User: The target is 7,8-dihydroneopterin aldolase from Chloroflexota: MNKYDQIFIEDLKCYAKIGIFDWERETKQPLIINITLDIKKFDYISDDINDTVNYKSLSHKINELIEDSEYQLIETLGVEIAKLCLKEKKVINASIKIDKPGALKLSKNVGVIISRSKNEN

The starting design is a nanobody, numbered sequentially along its chain: QVQLVESGGGLVQAGGSLRLSCAASRRSSSIKGMAWFRQAPGKEREFVAKIHLRLGLTTYGDSVKGRFTISRDKGKNTVYLQMDSLKPEDTAVYYCAAAKSGGPPYLLSSYVYWGQGTQVTVSS

The two are predicted to dock like this:
Amino acid sequence: MNKYDQIFIEDLKCYAKIGIFDWERETKQPLIINITLDIKKFDYISDDINDTVNYKSLSHKINELIEDSEYQLIETLGVEIAKLCLKEKKVINASIKIDKPGALKLSKNVGVIISRSKNEN
Amino acid sequence: QVQLVESGGGLVQAGGSLRLSCAASRRSSSIKGMAWFRQAPGKEREFVAKIHLRLGLTTYGDSVKGRFTISRDKGKNTVYLQMDSLKPEDTAVYYCAAAKSGGPPYLLSSYVYWGQGTQVTVSS
């Protein structure tokens, strides 16, 4: 049995300036973001949004971070998204998958998976 | 145009603390982040800390991590740098800067507005 319950956000579609080439610095590209958050188990007897992560609010913050960004590496963006997720009090671990669809001619997809924990320095 | 004005610099003994402030002359919705840089005589300008104004997400240079804290005061267009456990190596002119985007915090060209600097001197 898993030590944590999980919240996930699947196929969050965002647009960012990402990469090192001049055209990448001037044009937003589509990114697909998949997020899994480990949270402490809770009984939810009160049925109260304050007892969990507000994933709607978190999704908006993640999109804002990406839309305002001009990182060169998707790895760097992934680390920043993980930091944002870990600011949520109830989140213990965050796993961030970023897909850059169509970036490779001979491949359906390319991307990164960044995992971070609140107890990592 | 946006003008950035630093304050709070001065002379302090090693181990002491200072708090720098940077006030913007007006709000601009295009400013996404604000940062502190520093420059010691004969050295290149060094990244100290950055804060995302809306999200509050912070990034620190390795030499100051754990000792310095960047924060903001919404509604006043002001950011602060709390500097604790100061060392003689922290002696520098500290500059406030504003960026229109998130991105590599060390990249000086990403900052469109700069303050005139405030001197911080840490005596041993």

How does it sit?

Reply: Every structure and binding outcome here is computed, with no measurement behind it. The binder's CDR2 lies against target helices: R54 forms a salt bridge with E64, L55 packs against K61 and L65, L57 touches L65, K83 and L84, and T58 makes a backbone hydrogen bond to K83. In CDR1, K32 pairs with the target's D68. In CDR3, S101 rests on the target's E70, while G102 bonds backbone to backbone with D68 and E70.

User: True or false: T58N+S101D and this starting baseline are predicted to bind about equally.

Reply: False; the variant is predicted to bind far worse, and no reliable pose emerges. Aspartate at 101 may repel the target's E70, but the edit beside K83 could also contribute.

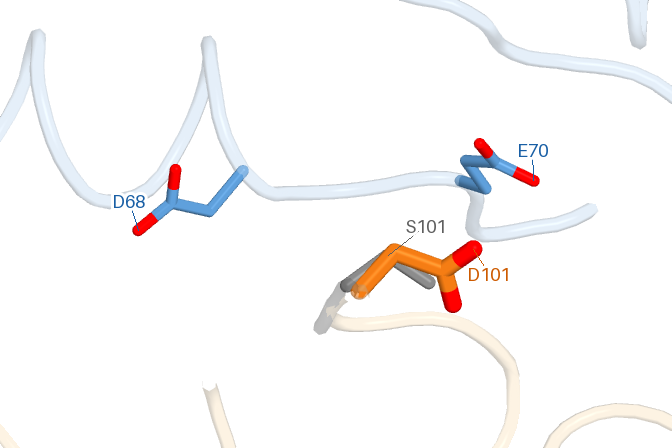
S101D near the target's D68 and E70, with the old side chain gray, the new one orange and target residues blue. In every panel, a dashed line is a polar contact in that particular model; the text goes by what most predictions agree on, which may be fewer bonds.

User: Would swapping the baseline for R54H+L57Y improve predicted binding?

Reply: No, it is a large setback, with no convincing pose. Histidine is shorter than arginine and mostly neutral, so it probably cannot replace the salt bridge to E64. Tyrosine may also crowd the target's L65, K83 and L84.

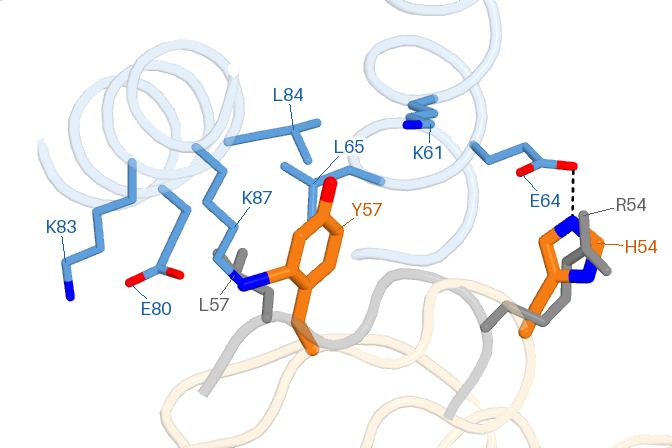
R54H and L57Y near the target's E64, L65, K83 and L84.

User: Following S101R, how does the binder compare with the baseline?

Reply: It is predicted to bind comparably, so the baseline stays. Arginine touches E70 as serine does, but also approaches the target's positive K17. Attraction and repulsion may cancel.

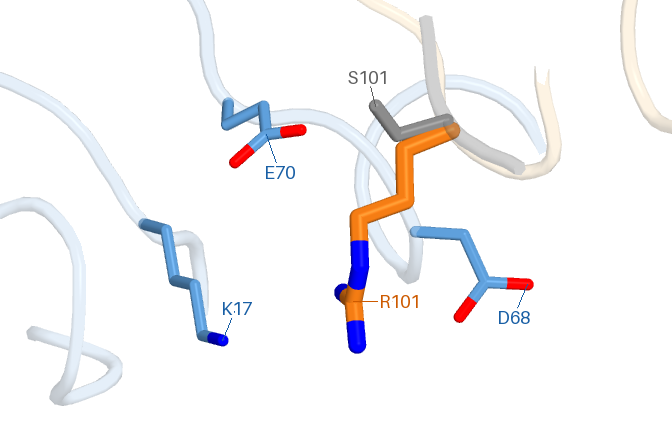
S101R with the target's K17, D68 and E70.

User: Is L57S+S101A predicted to bind more strongly?

Reply: No, it appears far weaker, and its placement is uncertain. Serine offers little nonpolar surface to the target's L65 and L84, while alanine removes a hydroxyl beside E70. Either could matter.

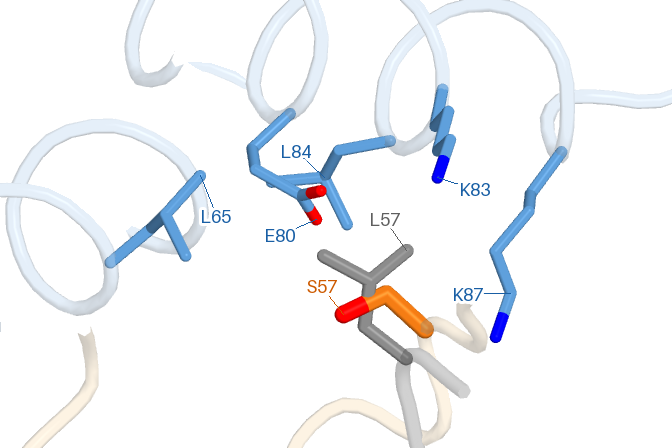
L57S near the target's L65, K83 and L84.

User: In the model, does K50G+S110R tighten or loosen the complex?

Reply: It tightens the modelled complex and becomes the baseline. Binder position 50 makes no steady contact before or after, whereas R110 reaches the acidic E70, which serine does not. S101 gains a hydrogen bond to E70, P104 meets the target's Y71, and K32 trades packing against D68 for a bond to the E67 backbone. Charge complementarity is a plausible reason, though neither edit is isolated.

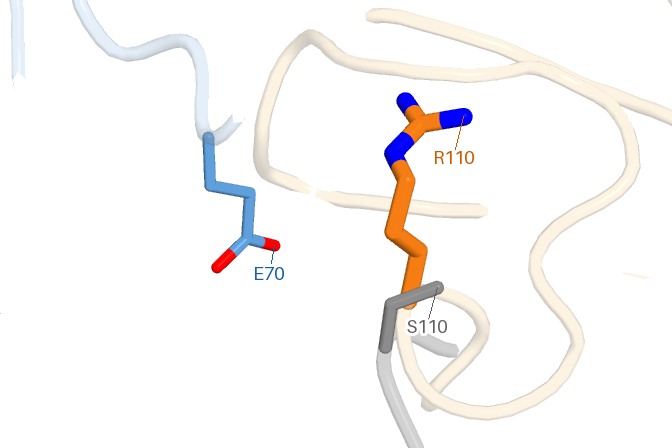
S110R with the target's E70.

User: True or false: L57Y alone leaves predicted binding about the same.

Reply: False; predicted binding is far worse, without a dependable pose. This time the tyrosine alone is responsible. The spot that leucine fills against L65, K83 and L84 seems too tight for its ring.

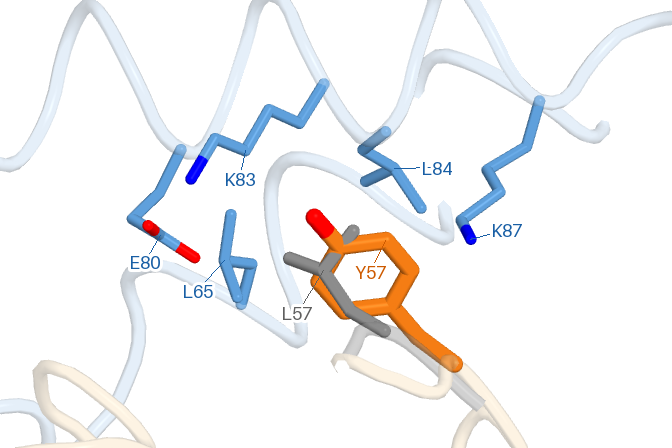
L57Y near the target's L65, K83 and L84.

User: Would L55Y+G103R be a predicted improvement?

Reply: No, a major setback, and the binder finds no clear placement. L55 fits against the target's K61, E64 and L65, while G103 only grazes S69, E70 and Y71. Both edits add bulk, so either might disrupt the fit.

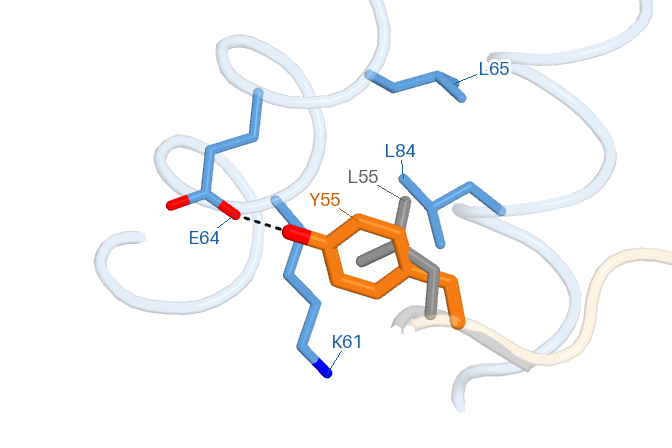
L55Y with the target's K61, E64, L65 and L84.

User: How does the binder compare after G102L?

Reply: It is predicted to bind better, and this edit is carried forward. Leucine keeps glycine's backbone bonds to D68 and E70 and adds packing against the target's S69 and Y71. The binder's K32 returns to D68 with a salt bridge, and H52 hydrogen-bonds there too. The K32–E67, T59–K83 and P104–Y71 contacts disappear. The new side chain probably fills spare room while preserving the backbone pairing.

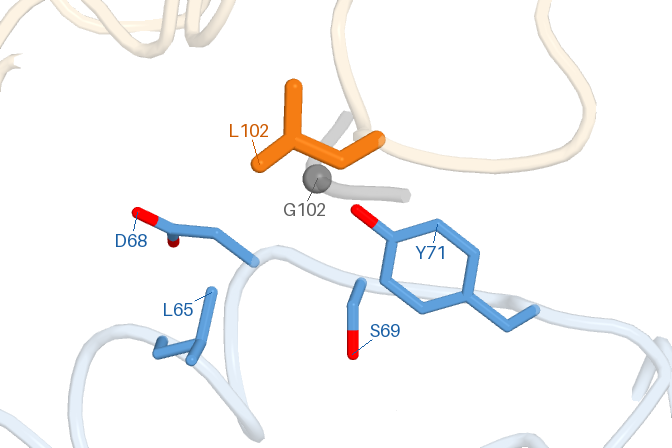
G102L with the target's L65, D68, S69 and Y71.

User: Is L57V+L107M expected to bind more strongly?

Reply: Yes, it appears stronger and becomes the baseline. The smaller V57 gives up L65 but keeps K83 and L84. M107 reaches the target's R25, where leucine has no steady contact, perhaps because methionine is longer and more flexible. The binder's R110 regains its intermittent contact with E70, and L102 leaves S69. The credit cannot be divided between the edits.

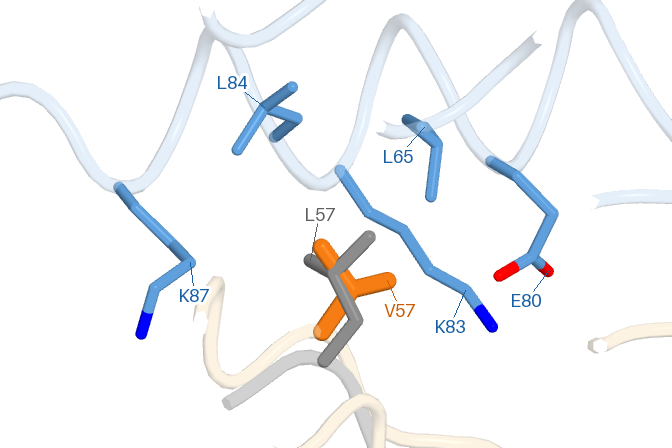
L57V near the target's L65, K83 and L84.

User: Does L102P tighten or loosen the modelled complex?

Reply: It loosens the modelled complex greatly, leaving no trustworthy pose. Leucine pairs with the backbone of D68 and E70 and packs against Y71. Proline has no backbone NH to donate and restricts the loop's shape, which probably spoils that pairing.

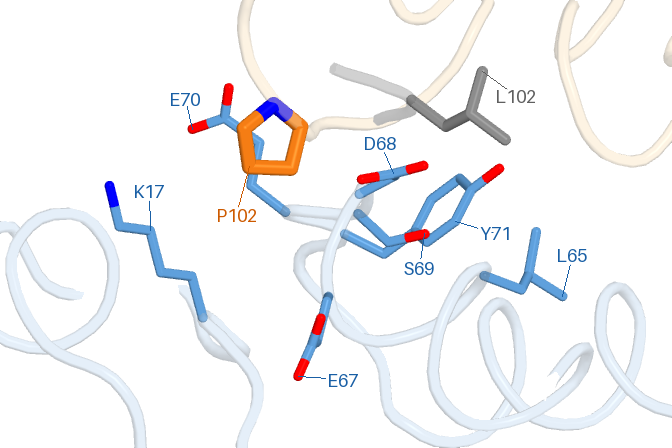
L102P laid onto the earlier design's pose, near the target's D68, E70 and Y71.

User: True or false: L55Q and the baseline are predicted to bind about equally.

Reply: False; the variant is predicted to be much weaker, with no settled pose. L55 nestles among the target's K61, E64, L65 and L84. Those leucines and the carbon stems of the charged residues form a greasy patch that likely suits a polar amide poorly.

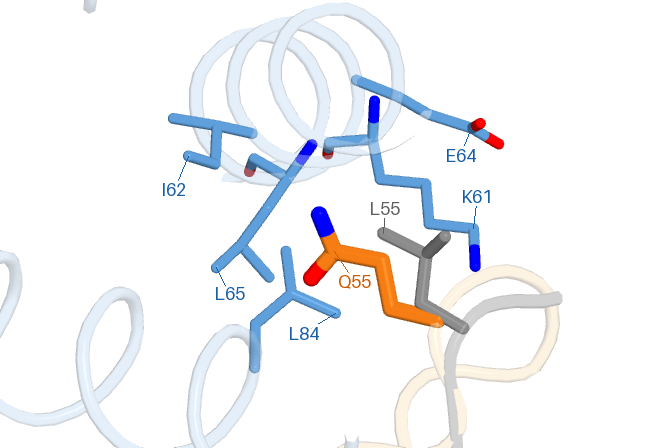
L55Q laid onto the earlier design's pose, near the target's K61, E64, L65 and L84.

User: Would switching to R54G+L102P improve predicted binding?

Reply: No, it is a large setback. G54 loses the salt bridge and only brushes E64. P102 lies against L65 and S69 and keeps the backbone bond to E70, but not to D68. The binder's K32 and H52 also release D68, and the regained T59–K83 and P104–Y71 contacts apparently fail to compensate. Proline is already damaging alone, so the cost of R54G is unclear.

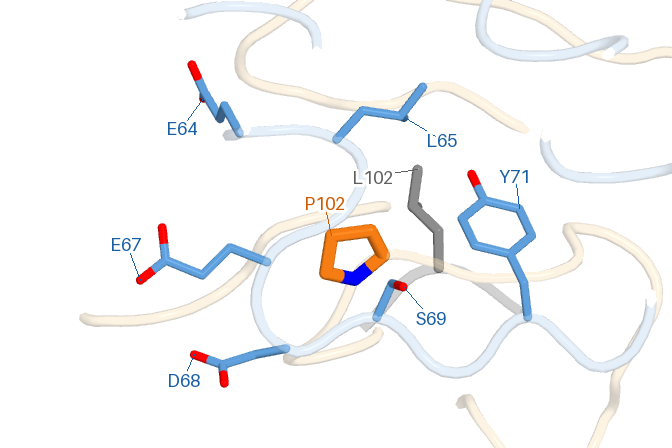
L102P near the target's L65, D68, S69 and Y71.

User: Following R54K+L102I, how does binding compare?

Reply: It is predicted to be far worse than the baseline. K54 preserves the salt bridge to E64. I102 packs against L65, S69 and Y71, yet loses its backbone bond to D68, and K32 and H52 lose that residue too. This points toward the isoleucine, although the pair cannot prove it.

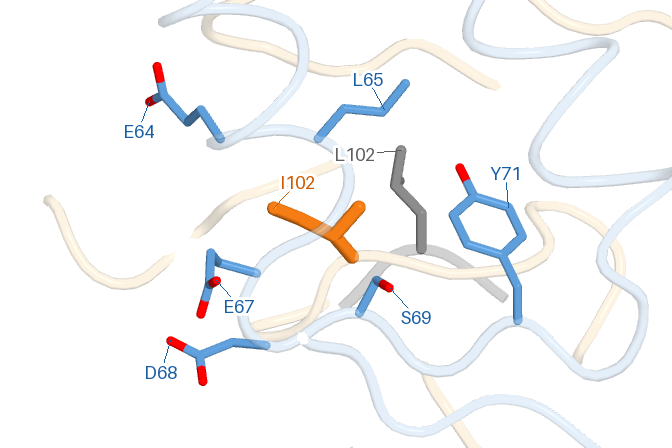
L102I near the target's L65, D68, S69 and Y71.

User: Is H52N+L102M predicted to bind more strongly?

Reply: No, it appears much weaker. N52 loses histidine's hydrogen bond to D68 and scarcely reaches L65. M102 trades Y71 for L65 and S69 and keeps only E70 as a backbone partner. The binder's K32 leaves D68 and L55 leaves E64, while T59 gains bonds to E80 and K83. Either edit could be unsettling the network around D68.

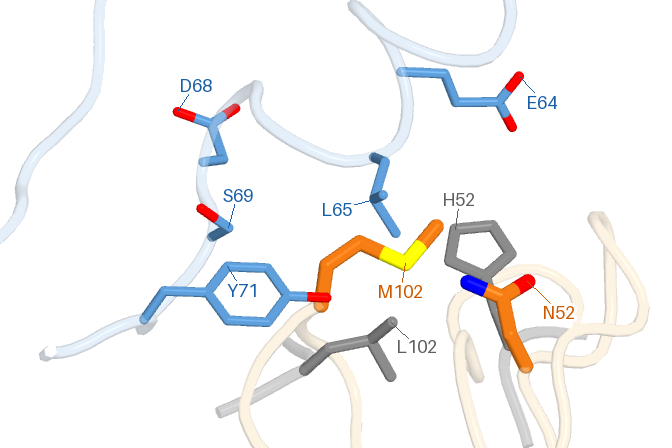
H52N and L102M near the target's L65, D68, S69 and Y71.

User: In the model, does V57L+M107P tighten or loosen the complex?

Reply: It loosens the modelled complex. L57 recovers L65 and L102 recovers S69, but P107 has no steady hold on R25, and R110 leaves E70. This fits a useful role for methionine, though valine may matter too.

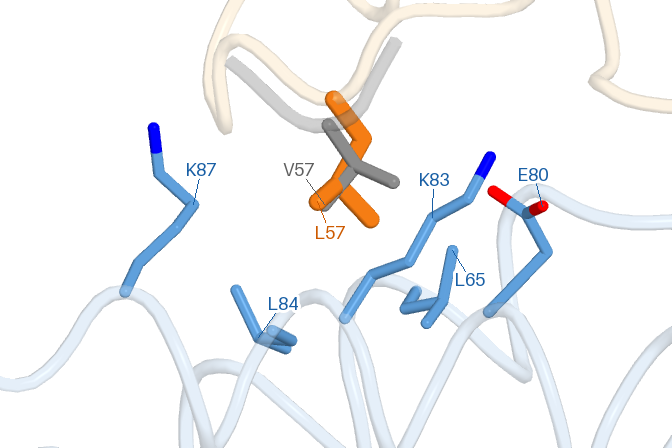
V57L near the target's L65, K83 and L84.

User: True or false: L102I alone leaves predicted binding about equal.

Reply: False; it is predicted to bind far worse, so isoleucine needs no help from R54K to do harm. It again adds packing against L65 and S69, and M107 reaches the target's Q72, but positions 32, 52 and 102 all lose their bonds to D68. Isoleucine branches nearer the backbone than leucine, which may push the loop out of register.

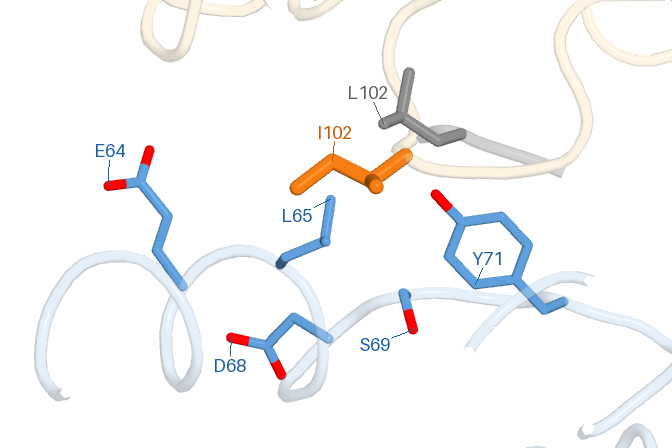
L102I with the target's E64, L65, D68, S69 and Y71.

User: Which design is best overall?

Reply: The one carrying K50G+L57V+G102L+L107M+S110R, which has a confidently modelled interface and is predicted to bind far better than the start: QVQLVESGGGLVQAGGSLRLSCAASRRSSSIKGMAWFRQAPGKEREFVAGIHLRLGVTTYGDSVKGRFTISRDKGKNTVYLQMDSLKPEDTAVYYCAAAKSLGPPYMLSRYVYWGQGTQVTVSS

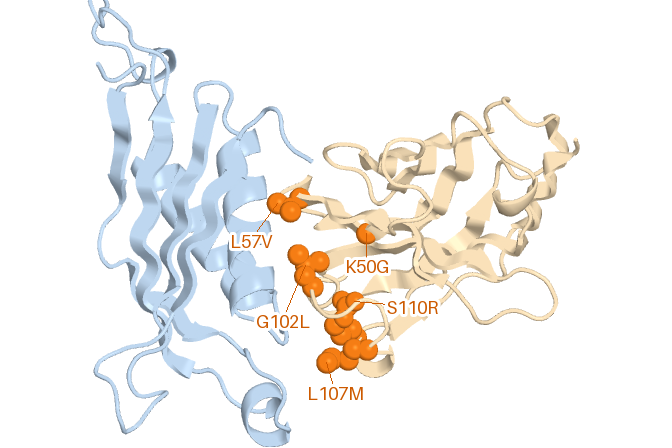
The final complex, with the target pale blue, the binder pale orange and the side chains that differ from the start as orange spheres.

User: What does this target want from a binder?

Reply: The predictions favor a firm hold on the target's D68, through a salt bridge from K32, a hydrogen bond from H52 and backbone pairing from position 102. Leucine is the preferred residue there, pairing with E70 as well and packing against Y71.

On the helices, they favor a positive side chain at binder position 54 facing E64, leucine at 55, and a compact aliphatic residue at 57 against K83 and L84, beside the T58 backbone bond. The best design also places S101 and R110 at E70, P104 at Q72 and M107 at R25, although their separate contributions are uncertain.

The predictions argue against glutamine at 55, tyrosine at 57, and proline or isoleucine at 102. Extra packing does not appear to repay the loss of D68.